Tuning a minibinder against a DUF4878 domain-containing protein

The target is a DUF4878 domain-containing protein from Bacteroidota, possibly a single domain of it: MKRIGFYFLFLLFLLPACLPDKADKDEPGDSDIDAARDFIQAALRGNFKSAANYMLHDSANDERLDAVARMPRSADEKQGLWDATINIHERKLLNDSVSIIVYSNSYYKNNRDTLRVVKKDGAWLVDFKYLFDAHK

The starting design is an 82-residue minibinder: SERRARRRARVIERLLELAREAARRGLDDAAVELLRFFLRKRVRSDPDFQKIREEEGGDEDMDELVEEAVEVAKRLAAELAR

Modelled complex:
Amino acid sequence: MKRIGFYFLFLLFLLPACLPDKADKDEPGDSDIDAARDFIQAALRGNFKSAANYMLHDSANDERLDAVARMPRSADEKQGLWDATINIHERKLLNDSVSIIVYSNSYYKNNRDTLRVVKKDGAWLVDFKYLFDAHK
Amino acid sequence: SERRARRRARVIERLLELAREAARRGLDDAAVELLRFFLRKRVRSDPDFQKIREEEGGDEDMDELVEEAVEVAKRLAAELAR
């Protein structure tokens, strides 16, 4: 009786060949979009500690972020937001230090939100309170 | 129609579930405004609400549905504070 030892040395190490060459992002002004995307992505995934790294810290912004972190999410919503992609619909650079970005995510694709991003000390940071301001 | 009424009832029930949970977590003035903001998003994306808007008879008033849920949450939060 022959036994074929099925010793597949499996380096199931077949990673997706995702070798990120850093995209050249030396276009002036693209840093505002990058800050917005990083903030939105972290918030979609419920990682509000990470999201805070991309936010302008003042009392209103901190209060808003803490309150968003406490909002309930269903299991379907958590998964859907985790998987969502970000769509930038408009970027308007108002001056050298203020940018307005209109976006949506693929989970709530019928909902457009507007972020204000500000440059402070050479870094673009999300002015989060602007998203909730009803400027009627 | 009875079908539209049942859809509306499912929409409001889903909003109330989230509103009550937000109230149990604590509902200060800033949290009320955020609750309203997120309930609007939920209604816009709700498949039953989308069907209500697609069917003849006009748009359902999203703000009325959202404000009903917000008022329930505020009442529950007040009761829990006693």

The site combines hydrophobic target residues (A67, V68, M71, P72, L131, F132), charged neighbors such as R64, R70, E77 and D113, and a loop running from Y107 to N111. The binder meets it mainly with helix 2, while helix 1 rests on the target's P72.

All structures and binding outcomes here are computed, not measured. Each design is compared with the current lead, initially the starting sequence.

Problem: Do A31L, L34H and F37N, all in helix 2, damage the interface?

Solution: Yes, predicted binding suffers. L31 gains packing on the target's A67 and R70, but H34 keeps only A67, losing R64, V68 and F132. N37 gives up target L131 and F132, and the binder shifts. Polar side chains probably suit this greasy patch poorly, though no single mutation can be blamed.

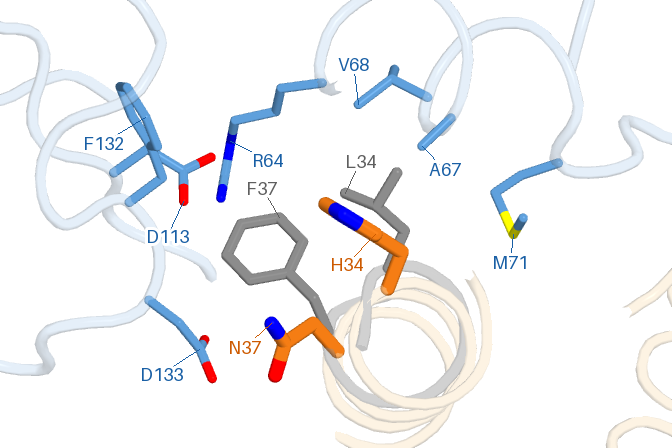
L34H and F37N near target A67, V68 and F132, with old side chains gray, new ones orange and target residues blue. These views use one predicted model apiece and draw its polar contacts as dashes; only those that persist from model to model count as bonds in the text.

Problem: What happens to binding with R25W in helix 1 plus R42Y and R44Y in helix 2?

Solution: It is predicted to fall sharply. The three arginines hydrogen-bond to the target's R70 backbone, P72 backbone and N111, respectively, and R42 forms a salt bridge with target E77. The aromatic variant cannot be placed reliably, so losing those polar links is only a plausible explanation.

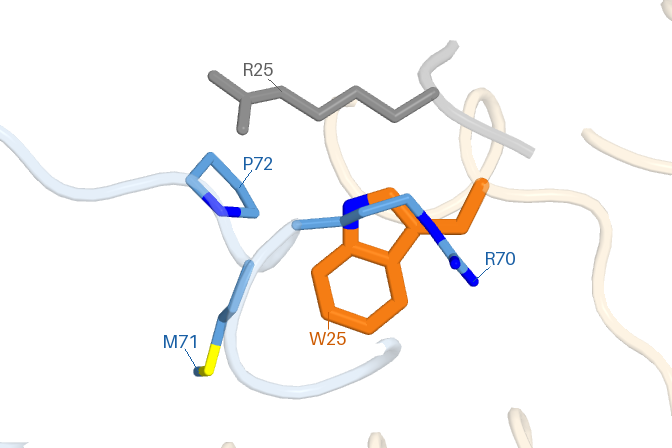
R25W beside target R70, M71 and P72.

Problem: Does F49Y, in helix 3, weaken or strengthen binding?

Solution: Neither; the prediction is steady. Neither ring makes lasting contact with the target, so the added hydroxyl presumably has little to offer.

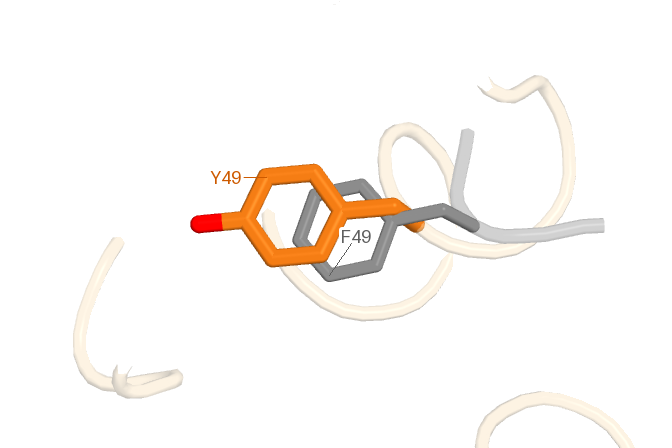
F49Y, with no target residue near enough to show.

Problem: Does R42L, in helix 2, raise, lower or preserve binding?

Solution: It lowers predicted binding. Leucine rests against the target's Y108 but can make neither the salt bridge to E77 nor the hydrogen bond to the P72 backbone. The new packing seems too little compensation.

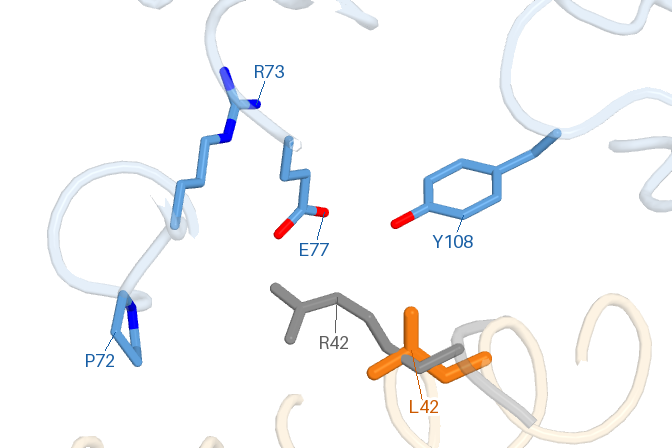
R42L among target P72, R73, E77 and Y108.

Problem: Say S45N goes into helix 2. Gain, loss or no real change?

Solution: A predicted gain, and this becomes the current lead. Serine touches the target's Y108 and hydrogen-bonds to N111. Asparagine keeps both contacts, packs against N110 and adds hydrogen bonds to the backbone of K109 and N110. Its longer amide side chain appears to reach the loop better, even though binder R44 loses its bond to N111.

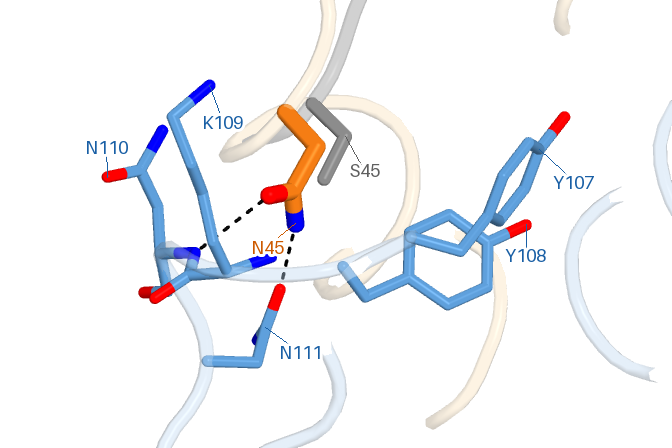
S45N beside the target loop from Y107 to N111.

Problem: Does L34V, in helix 2, affect binding?

Solution: It seems to: predicted binding improves greatly, and V34 joins N45 in the current lead. Leucine contacts the target's A67, V68 and F132, and valine adds R64 and M71. Binder A22 also reaches target M71, while binder D28 and E33 form salt bridges with target R70 and R64. The shorter hydrophobic side chain may let the two surfaces settle closer.

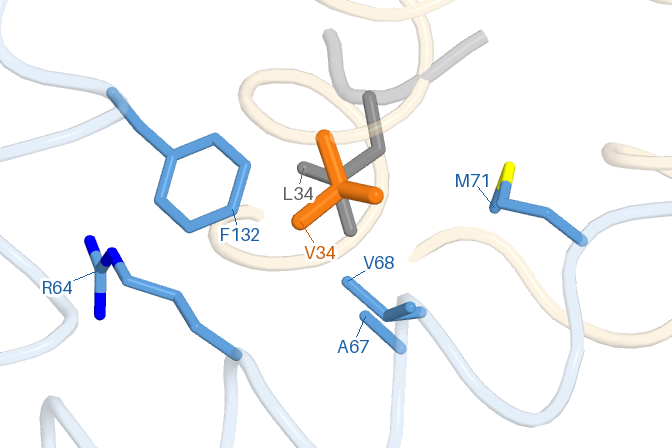
L34V among target R64, A67, V68, M71 and F132.

Problem: Does D61V, in helix 4, damage the interface?

Solution: No, binding is expected to hold. Neither aspartate nor valine has a stable target contact here, and the current lead is unchanged.

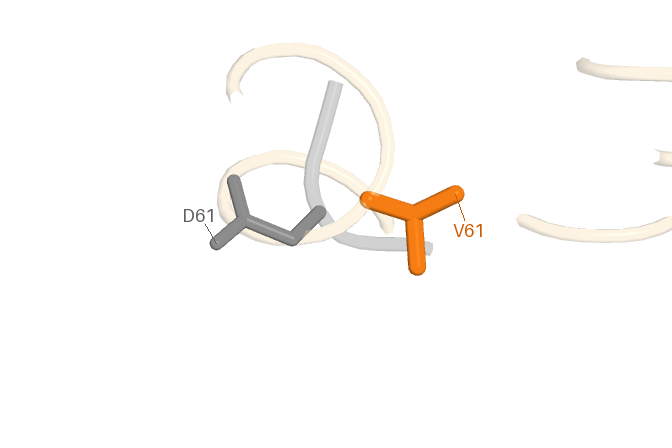
D61V, with no target residue within drawing range.

Problem: What happens to binding with L18Y in helix 1 plus D59E and D61V in helix 4?

Solution: It is predicted to go up, and all three enter the current lead. Y18 lies against the target's P72 as leucine did, and the other two positions stay off the interface. A hydrogen bond to target N111 passes from binder N45 to K41, and N45 packs against target N110. The tyrosine ring may suit proline, and D61V alone was neutral, but nothing isolates L18Y as the cause.

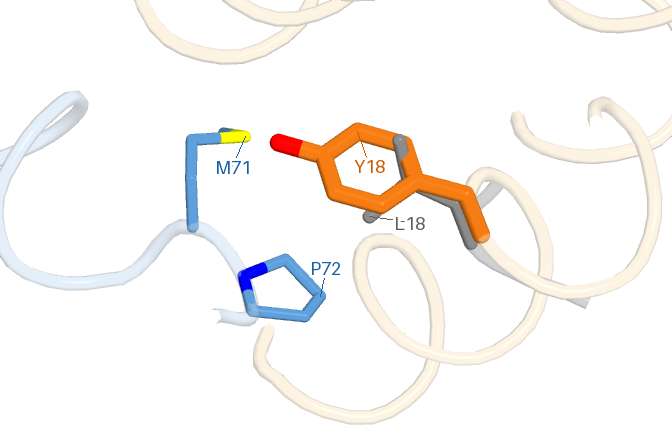
L18Y next to target M71 and P72.

Problem: Does F38Y, in helix 2, weaken or strengthen binding?

Solution: Neither; computed binding is steady. Both rings cover the target's V68 and M71, which seems sufficient even though binder K41 loses its hydrogen bond to target N111. F38 stays.

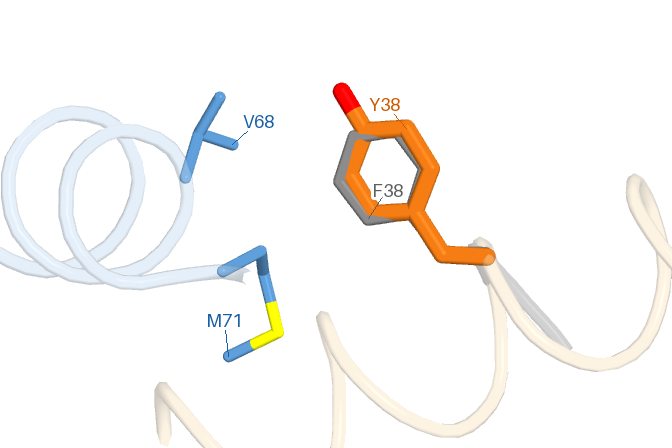
F38Y with target V68 and M71.

Problem: Does E33I, in helix 2, raise, lower or preserve binding?

Solution: It preserves predicted binding. Isoleucine still touches the target's F132, dropping both the salt bridge to R64 and the unfavorable closeness of like charges at D133. Those effects may cancel, and E33 stays.

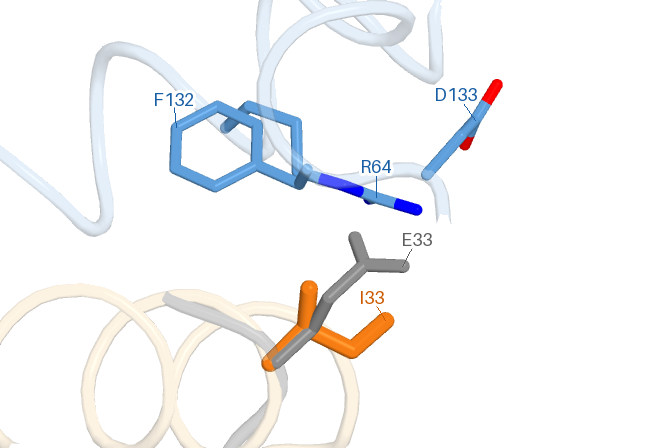
E33I near target R64, F132 and D133.

Problem: Say K41A goes into helix 2. Gain, loss or no real change?

Solution: No real change is predicted. Lysine packs against the target's Y108 and N111, hydrogen-bonds to N111 and pairs with D113, whereas alanine only grazes the first two. New contacts from binder Y18, R42 and R44 may make up the difference.

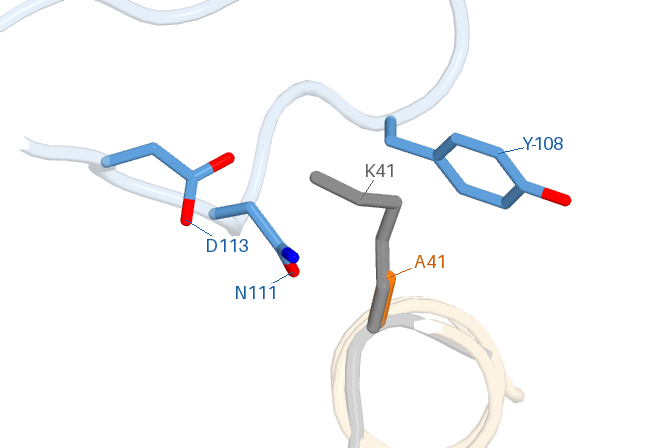
K41A beside target Y108, N111 and D113.

Problem: Does K41I, at the same position, affect binding?

Solution: It doesn't appear to in the prediction. Isoleucine retains target Y108 but none of the polar links, while binder Y18 gains a hydrogen bond to the target's P72 backbone. K41 remains in the current lead, though both replacements suggest its charge is dispensable.

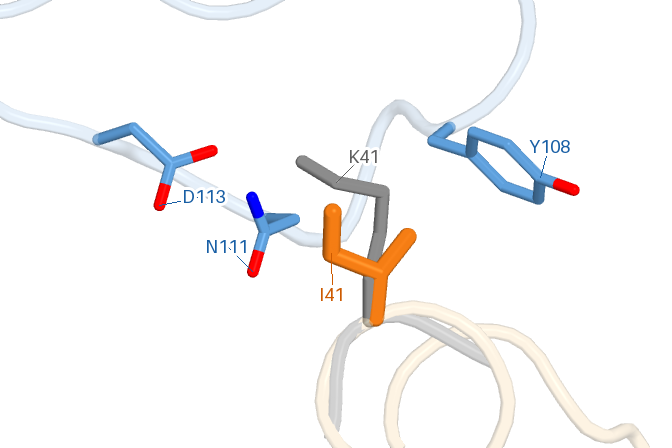
K41I beside target Y108, N111 and D113.

Problem: Do V34L and L35V in helix 2, with Q50R in helix 3, damage the interface?

Solution: Yes, predicted binding suffers badly. L34 loses target R64, V35 nearly lets go of M71, and R50 lacks glutamine's faint contact with N110. Binder E33 and F37 also lose packing on target F132 and D113. Undoing L34V probably accounts for much of this, though the other mutations may contribute.

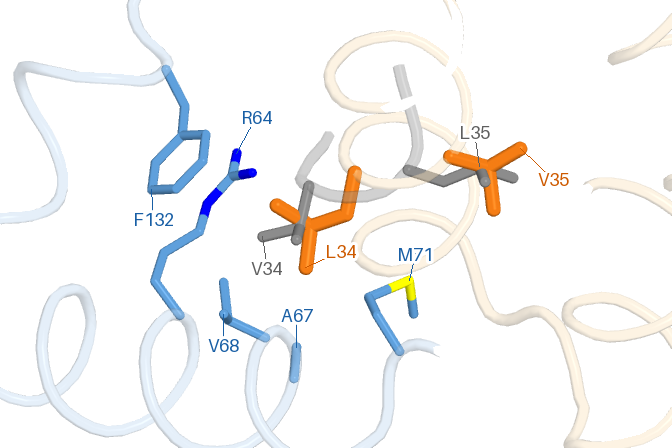
V34L and L35V among target R64, A67, V68, M71 and F132.

Problem: What happens to binding with R25L in helix 1 plus A31L and V34L in helix 2?

Solution: It is predicted to go down. L25 keeps target P72 but cannot hydrogen-bond to the R70 backbone. L31 gains packing on target A67 and R70, yet L34 loses R64, and binder A30 and E33 lose contacts too. The added bulk may hold this end of helix 2 away, outweighing gains elsewhere.

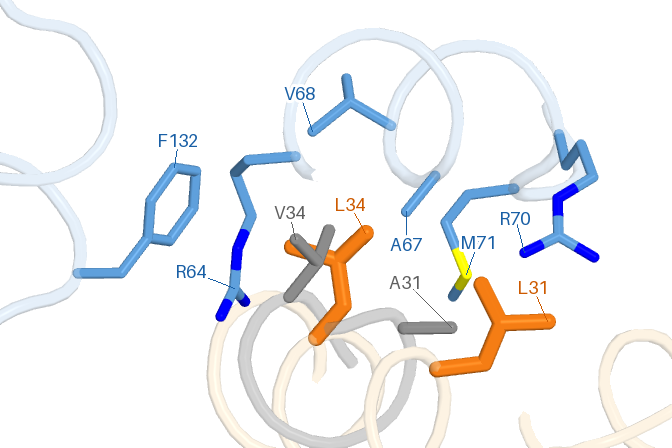
V34L and A31L near target R64, A67, V68, R70, M71 and F132.

Problem: Do A22L in helix 1 and F37M and F38Y in helix 2 weaken or strengthen binding?

Solution: They weaken predicted binding. L22 adds target M71, M37 keeps L131 and F132 but loses D113, and Y38 trades V68 for a hydrogen bond to R73. Binder L35 also slips off target M71. Since F38Y alone was neutral, the likelier causes are bulk at 22, the missing ring at 37, or the combination.

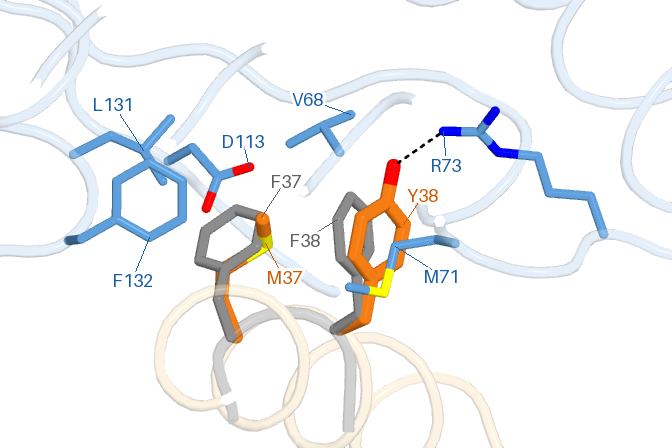
F37M and F38Y with target V68, M71, R73, D113, L131 and F132.

Problem: Does D28Q, in the loop between helices 1 and 2, raise, lower or preserve binding?

Solution: It preserves modelled binding. Glutamine loses the salt bridge to target R70 and finds no lasting partner. Charge pairs exposed to water often contribute little, which may apply here. D28 stays.

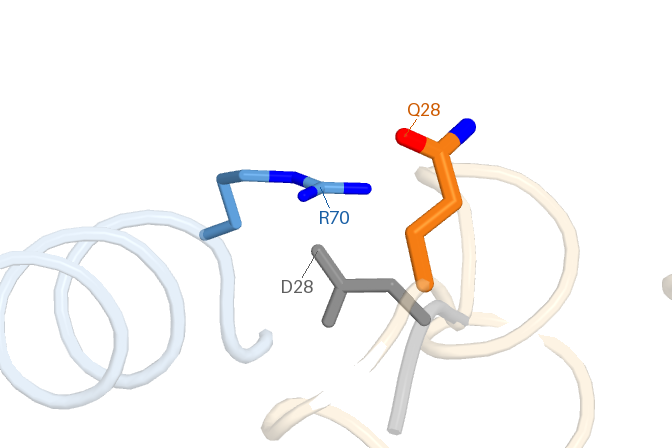
D28Q near target R70.

Problem: Say A31I goes into helix 2. Gain, loss or no real change?

Solution: No real change is expected. Isoleucine presses against the target's A67 and R70, which alanine only brushes, but binder D28 loses its salt bridge to R70. The trade looks even, and A31 stays.

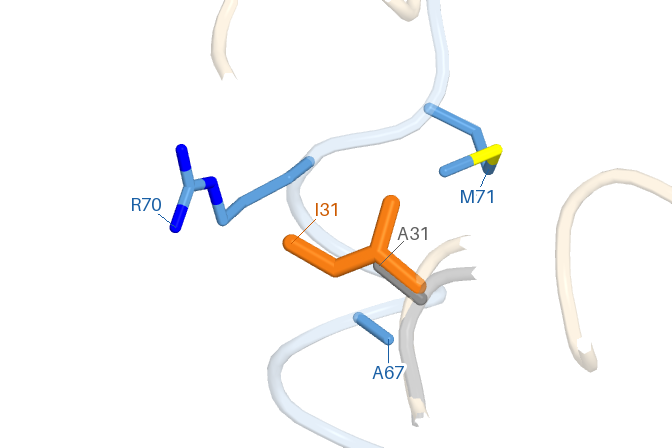
A31I beside target A67, R70 and M71.

Problem: Does R44E, in helix 2, affect binding?

Solution: Not appreciably, by prediction. Arginine only skims the target's N110 and N111, while glutamate packs against N111 and hydrogen-bonds to it. The contacts don't explain why this brings no benefit, and R44 stays.

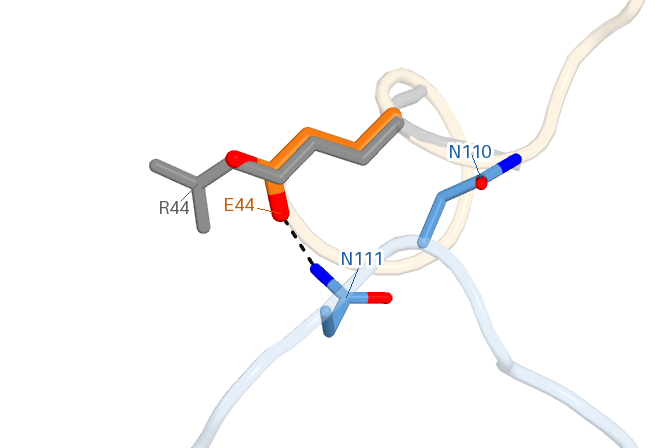
R44E next to target N110 and N111.

The best design overall carries L18Y, L34V, S45N, D59E and D61V, and is predicted to bind far better than the start, with a confidently modelled interface: SERRARRRARVIERLLEYAREAARRGLDDAAVEVLRFFLRKRVRNDPDFQKIREEEGGEEVMDELVEEAVEVAKRLAAELAR

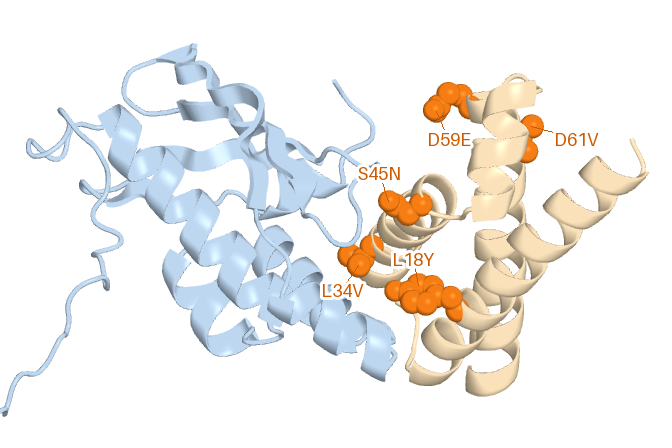
The final complex, with the target pale blue, the binder pale orange and side chains that differ from the start as orange spheres.

Against this target, the predictions favor a closely fitting hydrophobic face on helix 2. Compact valine at binder position 34 suits the patch around target A67, V68, M71 and F132, supported by L35, F37 and an aromatic ring at 38. They also favor two polar anchors: asparagine at 45 for the backbone of target K109 and N110, and arginine at 42 for target E77. On helix 1, Y18 and R25 cover target P72, though neither is tested alone.

Binder positions 28, 31, 33, 41 and 44 tolerate the single mutations tried, so not every salt bridge needs protecting. The predictions argue against leucine at 34 or 42. Less certainly, because those mutations come in groups, they also discourage polar residues at 34 and 37 and aromatics in place of the arginines at 25, 42 and 44.